Reading the surface of an epimerase: a minibinder against a mixed strand-and-helix site

The target is methylmalonyl-CoA/ethylmalonyl-CoA epimerase from Pseudomonadota, and the binder is a 63-residue minibinder. The site poses a mixed problem: greasy, aromatic side chains lie beside a strand whose backbone can still pair, and charged residues of both signs surround them. A binder has to cover the grease, pair with the strand and match each charge. Nothing here has been tested at the bench; the structures and the effects on binding are all model predictions.

Target sequence: MPTYQYWHHHGAISVPDLEAAIAWYDSVLGFKLERRIRIDAIPADVAFVRNGPLRMEIFQVPEAHPLPDERRIPNQDLKTHGNKHVSFATDDVHALADELRRRGADIVFVADFEWGSNVFLRDNAGNLIEFVQEKPETETRAHL
Starting binder sequence: MKEIVEELLKKYDEESATILGFAVSLKDDVKARLGITSELEAKGKDVKLHLSNGEVYKYRRKN

A model of the two together, with the target as the first chain:
Amino acid sequence: MPTYQYWHHHGAISVPDLEAAIAWYDSVLGFKLERRIRIDAIPADVAFVRNGPLRMEIFQVPEAHPLPDERRIPNQDLKTHGNKHVSFATDDVHALADELRRRGADIVFVADFEWGSNVFLRDNAGNLIEFVQEKPETETRAHL
Amino acid sequence: MKEIVEELLKKYDEESATILGFAVSLKDDVKARLGITSELEAKGKDVKLHLSNGEVYKYRRKN
């Protein structure tokens, strides 16, 4: 039987100011502009920004609306179906958080748990971004 | 300022089931009420709220 493989290609967000978002993702997260697209039928201006295998698709649509208030509060937002935040893996959350602070990132929290550590921040449009460092499961890996 | 921060910590501990909900709500209301940014540091239920003015508030979450 054929084996199908998948890997992450991109997340997508909608923002009020596309050029400001491109600049923020470059200066804070090191994502470089890959290409711009115009979709006349919506209309929308779109950018793909990339850091290695990680991509974000960023939309700017005229007369777009901010998230409704209930979607800005995480516990209330969970009651609405849909995407919540993007998460990327990293090998040292605390070192990354230190660098993000130096770059002026809006860090919400940094936390240590039994399973590992994470940091949440907001981009310049208020979208939540997570970086996760998971602890290896040494016993499970020994059997693999 | 101390009284406001301590009330907000208690309020959002009672209102939030998750650390993300706690941290986002607290950060936003600290900004709205005090005009300053903040960052939460957590080790399990033990948290420190770091204010941009250099103050640090310790709190232990019940949730």
């Amino acid at each position: 039987m054929p084996t199908y493989q998948y890997w992450h290609h991109h997340g997508a967000i909608s923002v009020p100011d596309l050029e400001a978002a491109i600049a923020w993702y470059d200066s804070v997260l090191g994502f470089k502009l890959e290409r711009r697209i115009r979709i006349d039928a919506i209309p929308a201006d779109v950018a793909f920004v990339r850091n290695g295998p990680l991509r974000m698709e960023i939309f700017q649509v005229p007369e777009a609306h901010p998230l409704p208030d209930e979607r800005r509060i995480p516990n209330q937002d969970l009651k609405t179906h849909g995407n919540k935040h993007v998460s990327f893996a990293t090998d040292d959350v605390h070192a990354l958080a230190d660098e993000l602070r130096r770059r002026g990132a809006d860090i919400v929290f940094v936390a240590d748990f039994e399973w590992g550590s994470n940091v949440f921040l907001r981009d310049n449009a208020g979208n939540l971004i997570e970086f996760v460092q998971e602890k290896p499961e040494t016993e499970t890996r020994a059997h693999l | 300022m101390k009284e406001i921060v301590e009330e907000l910590l208690k309020k959002y501990d009672e209102e939030s089931a998750t650390i993300l909900g706690f941290a986002v709500s607290l950060k936003d209301d600290v900004k709205a009420r005090l005009g300053i940014t903040s960052e939460l540091e957590a080790k399990g239920k033990d948290v420190k709220l770091h204010l941009s003015n250099g103050e640090v508030y310790k709190y232990r979450r019940k949730n």

The starting binder meets the site with two elements. Its second helix sets Ile19, Leu20 and Ala23 against target Phe109, with Ile19 also on Phe113 and Leu20 also on Pro74, Phe120 and Leu128. On the same helix, Lys27 pairs with target Asp106 and Asp28 with target Arg122. Its first strand runs along target residues 108 to 112, joined backbone to backbone through Leu40, Ala42 and Gly44, while Glu39 forms a salt bridge with target Arg101. This is the first parent sequence.

The first mutant carries two swaps on the binder's strand, glutamate 41 to tyrosine and lysine 43 to tyrosine. In the parent sequence, Glu41 only grazes target Val110 and Lys43 only grazes Asp112. Predicted classification of the double mutant: strongly affinity-reducing. The model finds no dependable placement for either tyrosine. Contacts this light do not explain so large a drop; trading two charged side chains for bulky aromatics may disturb the strand. The parent sequence stands.

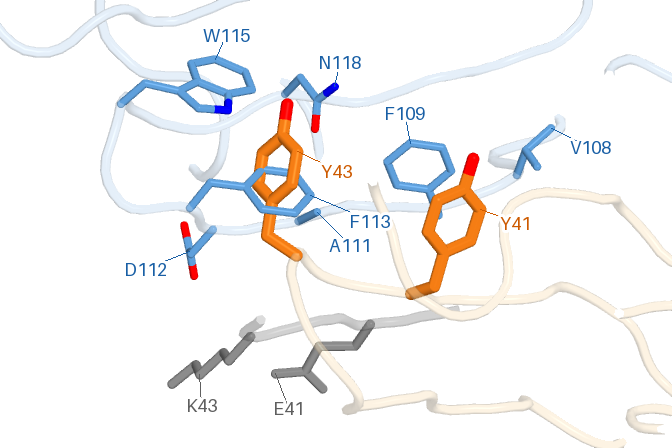
Close-up of glutamate 41 to tyrosine and lysine 43 to tyrosine, old side chains gray, new ones orange and target residues blue, including Val110, Asp112 and Phe113. The close-ups each come from a single predicted structure, whose polar contacts are dashed; the text follows the consensus of the predictions, so the two can differ.

The next mutant combines serine 25 to glycine, on the second helix, with glutamate 39 to arginine, at the start of the strand. Ser25 lightly touches target Ile73; Glu39 holds its salt bridge with Arg101 and packs against Ile107. With both swaps applied, binding to the target is presumably much reduced, and the predicted complex loses its definition. Arginine 39 would bring a positive charge towards the positive Arg101, a likely source of repulsion, although the glycine swap may contribute. The parent sequence is kept.

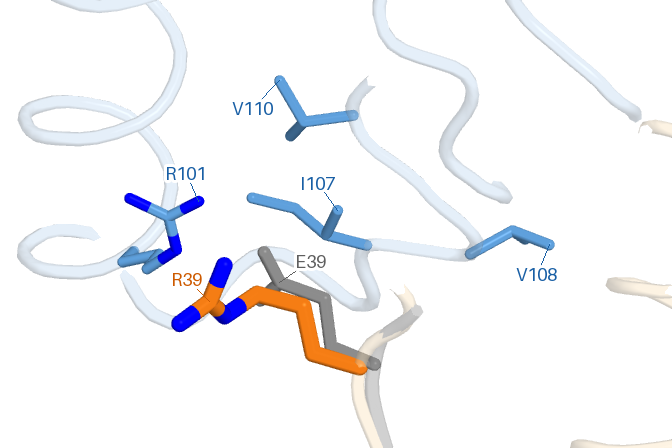
Close-up of glutamate 39 to arginine, with target Arg101, Ile107, Val108 and Val110.

What is modeled next is a single swap, leucine 20 to isoleucine, in the middle of the second helix. Leu20 reaches four target residues: Pro74, Phe109, Phe120 and Leu128. The swap appears to impair binding to the target, by a plain margin in the prediction. Isoleucine still packs against Phe109, Phe120 and Leu128 but no longer against Pro74. The two side chains are equally greasy and differ in shape, so the lost proline contact is the likely reason. Leucine stays.

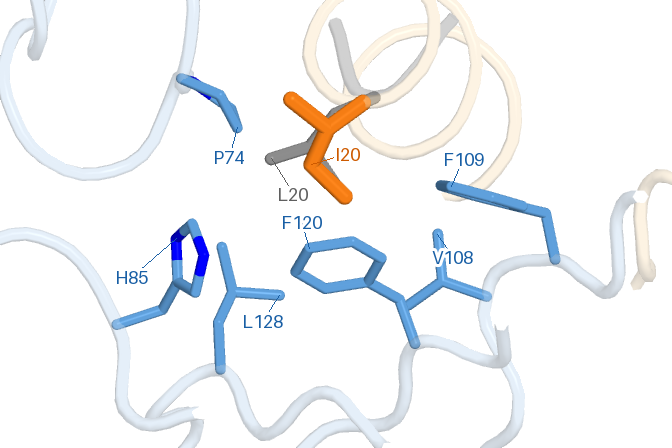
Close-up of leucine 20 to isoleucine, with target Pro74, Phe109, Phe120 and Leu128.

Another double mutant changes the strand and the loop after it: alanine 42 to arginine and glycine 44 to proline. Ala42 shares backbone hydrogen bonds with target Val110 and Asp112 and rests on Ala111; Gly44 shares one with Asp112. The pair of swaps is expected to lower affinity for the target severely, and no trustworthy arrangement of the new residues emerges. Proline is generally a poor fit for strand pairing, and arginine is far larger than alanine, so either could upset this edge. The parent sequence is unchanged.

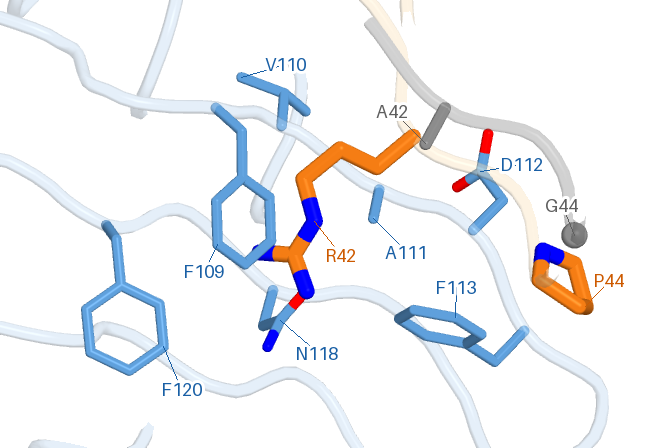
Close-up of alanine 42 to arginine and glycine 44 to proline, with target Val110, Ala111 and Asp112.

The following mutant swaps glycine 21 to glutamate on the second helix and leucine 40 to phenylalanine on the strand. Gly21 brushes target Pro74 and Asn75. Leu40 does more, sharing backbone hydrogen bonds with Val108 and Val110 while its side chain covers Phe109. Predicted classification: strongly affinity-reducing. The model no longer places the binder with any certainty. Both swaps add bulk at a close-fitting surface, which may be the problem, but the pair cannot show which one matters. Neither is carried forward.

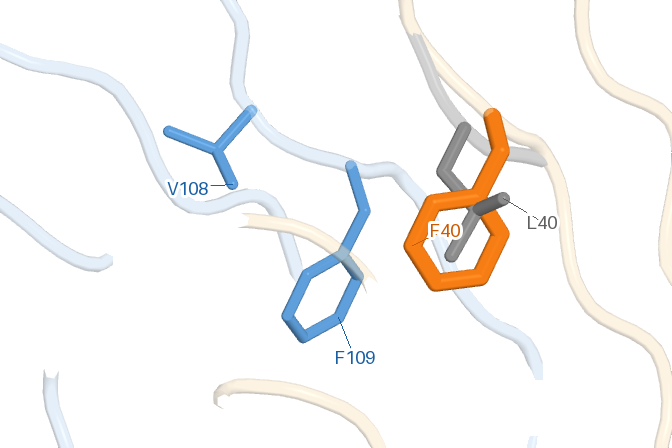
Close-up of leucine 40 to phenylalanine, with target Val108 and Phe109.

Next come alanine 32 to glutamate, late in the second helix, and threonine 37 to asparagine, in the loop before the strand. Neither original residue keeps a steady contact with the target. With these swaps applied, binding to the target is presumably enhanced, by a plain margin. Glutamate 32 still touches nothing on the target, and asparagine 37 only skims Asp106. The contacts do not account for the gain, nor do they say which swap brings it. Both are carried forward in a new parent sequence.

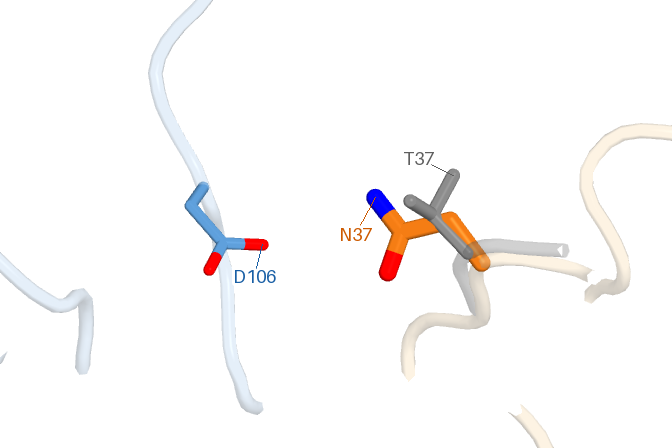
Close-up of threonine 37 to asparagine, with target Asp106.

What is modeled on this new parent sequence is serine 16 to asparagine, in the loop between the helices, together with glutamate 39 to tryptophan. Ser16 lightly touches target Asn75; Glu39 pairs with Arg101 and packs on it and on Ile107. The mutant appears to leave binding to the target unaffected. Asparagine 16 now packs on Asn75. Tryptophan gives up the salt bridge but covers Arg101, Ile107 and also Val110, and that broader contact may offset the lost charge pair. Neither swap is adopted.

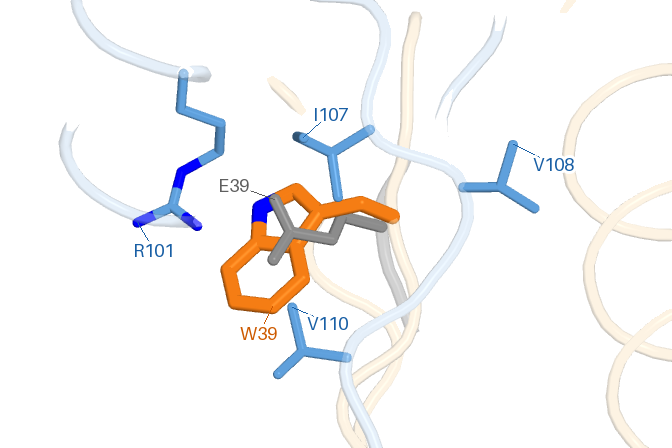
Close-up of glutamate 39 to tryptophan, with target Arg101, Ile107, Val108 and Val110.

A further double mutant takes isoleucine 19 to arginine, at the start of the second helix, and alanine 42 to phenylalanine. Ile19 packs on target Phe109 and Phe113; Ala42 pairs with Val110 and Asp112 through its backbone and rests on Ala111. Together the swaps are expected to lower affinity for the target, plainly though not drastically. Arginine 19 keeps only Phe113. Phenylalanine 42 keeps its backbone bonds and gains Phe109, but Leu40 loses Phe109 and Gly44 loses its bond to Asp112. The larger ring may be displacing its neighbors. The parent sequence remains.

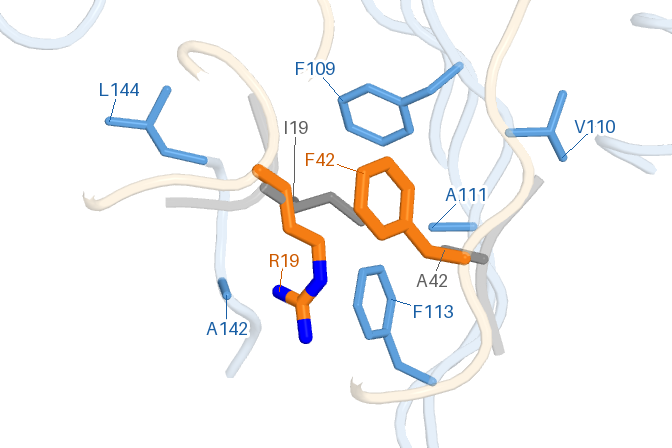
Close-up of isoleucine 19 to arginine and alanine 42 to phenylalanine, with target Phe109, Val110, Ala111 and Phe113.

Two neighbors on the second helix change next: lysine 27 to leucine and aspartate 28 to glutamate. Lys27 forms a salt bridge with target Asp106, hydrogen-bonds to the backbone of Ile107 and packs on Val108, while Asp28 pairs with Arg122. Predicted classification: strongly affinity-reducing, with no reliable placement of the new side chains. Glutamate preserves the charge at 28, whereas leucine cannot replace the charge at 27, so the lysine swap is the likelier cause, though this pair alone cannot prove it. Both are set aside.

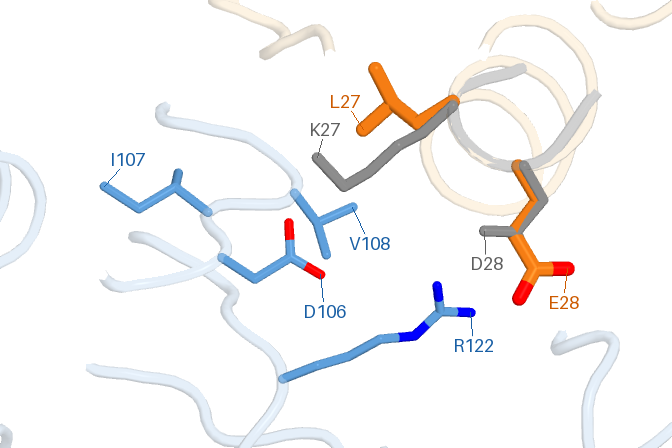
Close-up of lysine 27 to leucine and aspartate 28 to glutamate, with target Asp106, Ile107, Val108 and Arg122.

The next mutant alters the start of the second helix and the loop residue before it, with threonine 18 to aspartate and isoleucine 19 to leucine. Thr18 hydrogen-bonds to target Asn75, and Ile19 packs on Phe109 and Phe113. With both swaps applied, binding to the target is presumably enhanced, again plainly. Aspartate 18 loses the Asn75 bond and just brushes Leu78, while leucine 19 covers the same two phenylalanines. The listed contacts do not explain the improvement, and the swaps are not separated. Both join the parent sequence.

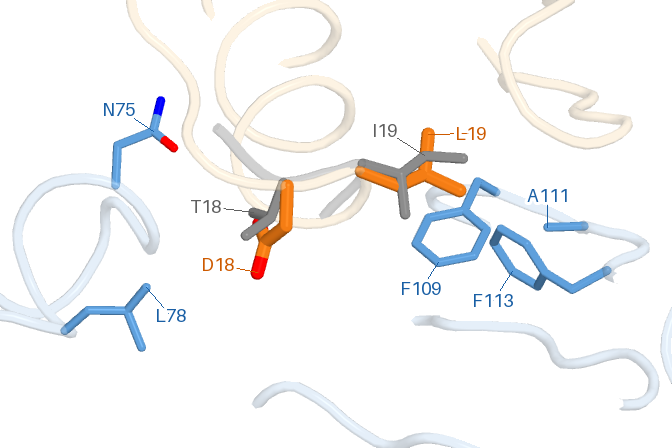
Close-up of threonine 18 to aspartate and isoleucine 19 to leucine, with target Asn75, Leu78, Phe109 and Phe113.

What is modeled now is valine 24 to alanine, on the second helix, where Val24 packs on target Pro74. The swap appears to leave binding to the target unaffected. The smaller alanine still rests on Pro74, so the extra bulk of valine seems to add little here. Valine is retained.

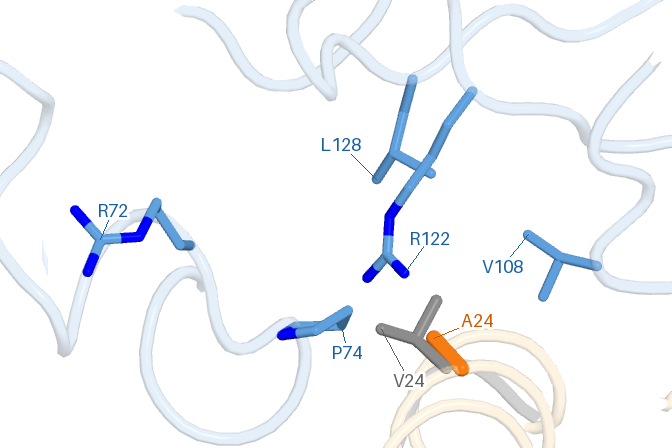
Close-up of valine 24 to alanine, with target Arg72, Pro74, Val108, Arg122 and Leu128.

Aspartate 28 to glutamate returns, this time alone and with Lys27 intact. Asp28 pairs with target Arg122. The swap is expected to raise affinity for the target, by a plain margin. Glutamate 28 forms salt bridges with both Arg72 and Arg122, and the backbone of Gly21 gains a hydrogen bond to Asn75. The longer side chain, with the same charge, probably helps by reaching a second arginine. The result also strengthens the case that losing Lys27 did the earlier damage. Glutamate 28 enters the parent sequence.

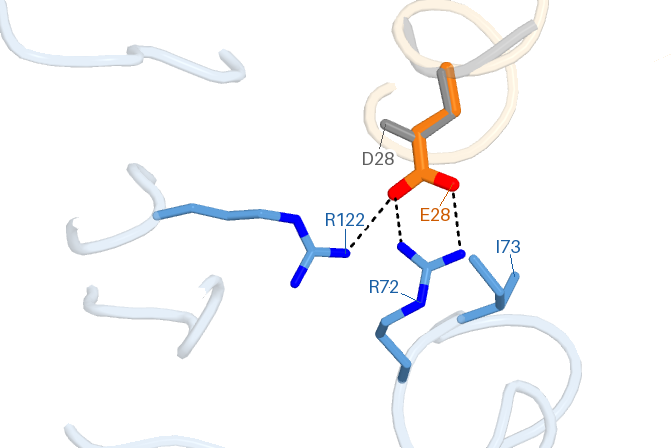
Close-up of aspartate 28 to glutamate, with target Arg72, Ile73 and Arg122.

Valine 24 to alanine is then repeated beside glutamate 28. Val24 still packs on target Pro74 in the parent sequence. Predicted classification: affinity-neutral. Alanine keeps the Pro74 contact and Leu20 gains one with Leu128, but Glu28 loses its salt bridge with Arg122. These shifts may roughly cancel. The parent sequence keeps valine.

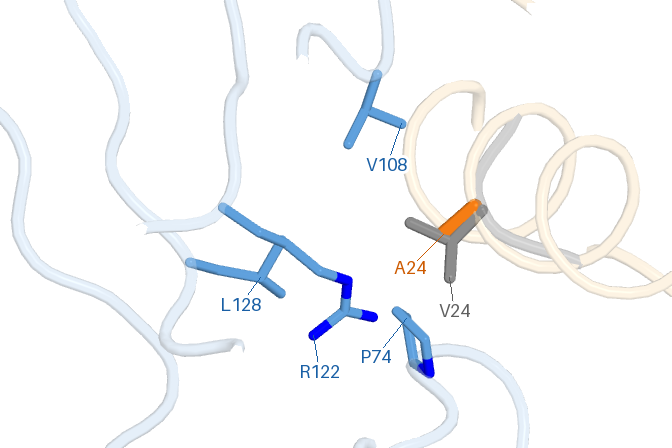
Close-up of valine 24 to alanine beside glutamate 28, with target Pro74, Val108, Arg122 and Leu128.

The next swap, asparagine 63 to lysine, sits at the binder's last residue, which has no steady contact with the target. With it applied, binding to the target is presumably maintained. Lysine 63 touches nothing on the target either, which fits the flat result, although the backbone of Ala17 gains a hydrogen bond to Asn75 elsewhere. The swap is not taken up.

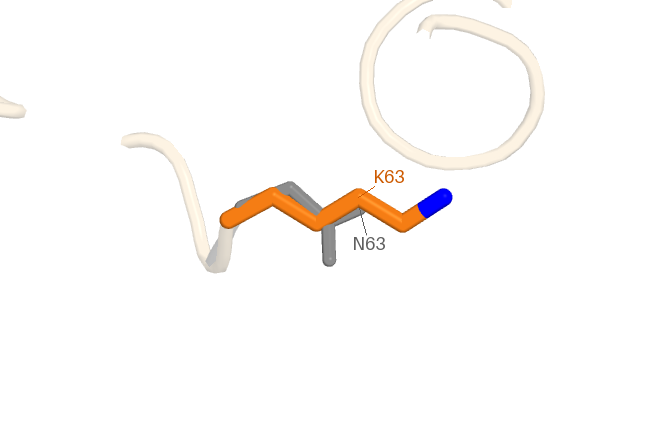
Close-up of asparagine 63 to lysine, with no target residue close enough to be drawn.

What is modeled next pairs glutamate 15 to glycine, in the first helix, with leucine 20 to methionine. Glu15 lightly touches target Asn75; Leu20 packs on Pro74, Phe109 and Phe120. The mutant appears to impair binding to the target severely. Methionine keeps all three of leucine's contacts, and Asp18 gains a hydrogen bond to Asn75 while Lys43 packs on Asp112. Against that, Ser16, Ser25 and the backbone of Gly21 all lose their hydrogen bonds to Asn75. That loss is a plausible reason, but the two swaps cannot be told apart. The parent sequence holds.

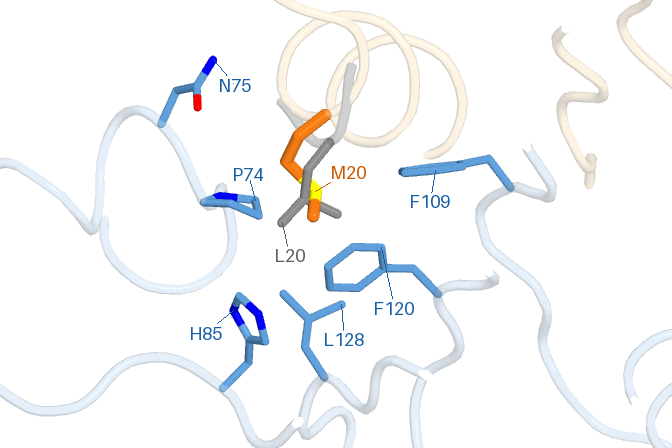
Close-up of leucine 20 to methionine, with target Pro74, Asn75, Phe109, Phe120 and Leu128.

Valine 24 to lysine puts a charged side chain where Val24 packs on target Pro74. The swap is expected to lower affinity for the target severely, and the model settles on no clear pose. Since alanine is tolerated here, lost bulk is an unlikely cause; a positive charge near Arg72 and Arg122 is the more probable one. Valine stays.

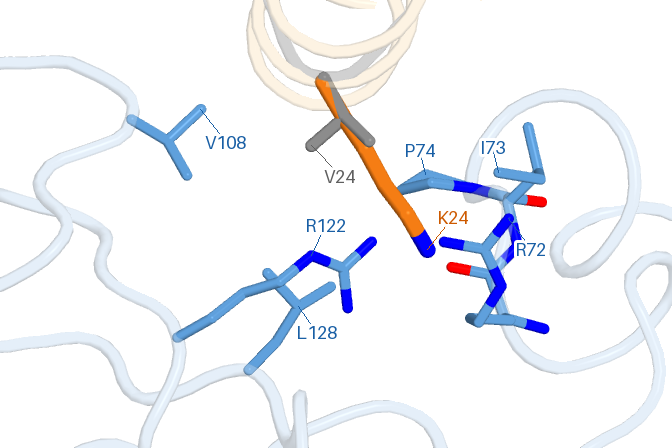
Close-up of valine 24 to lysine, with target Arg72, Pro74, Arg122 and Leu128.

The best design overall is therefore the parent sequence that carries aspartate 18, leucine 19, glutamate 28, glutamate 32 and asparagine 37. It is predicted to bind far better than the starting binder.

Final binder sequence: MKEIVEELLKKYDEESADLLGFAVSLKEDVKERLGINSELEAKGKDVKLHLSNGEVYKYRRKN

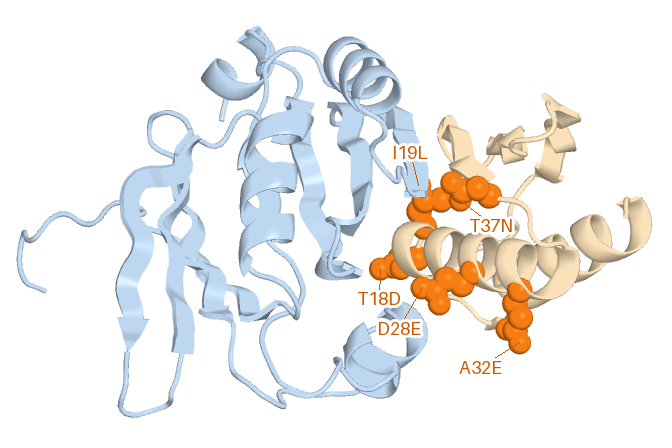
The whole final complex, target pale blue and binder pale orange, with the side chains that differ from the start shown as orange spheres.

For this target, the predictions favor a binder whose second helix covers the greasy patch and whose strand pairs with target residues 108 to 112. Position 19 wants a greasy side chain over Phe109 and Phe113; leucine and isoleucine both make those contacts, and arginine loses one. Position 20 favors leucine over isoleucine, while methionine remains unresolved because it came with a glycine at 15. Position 24 accepts valine or alanine against Pro74 but not lysine.

Charge should be matched residue by residue. Lysine 27 suits Asp106 and is best left alone. Position 28 wants a negative charge, and glutamate is predicted to do better than aspartate because it can engage both Arg72 and Arg122. At position 39, glutamate suits Arg101 and tryptophan may substitute, but arginine looks risky. Polar contacts with Asn75 from Ser16, Ser25 and the backbone of Gly21 appear worth preserving.

On the strand, the predictions favor keeping Leu40, the small Ala42 and Gly44, and being wary of bulky or proline swaps there, though those were only seen in pairs. The gains that came with positions 18, 19, 32 and 37 are worth keeping, but their cause remains open.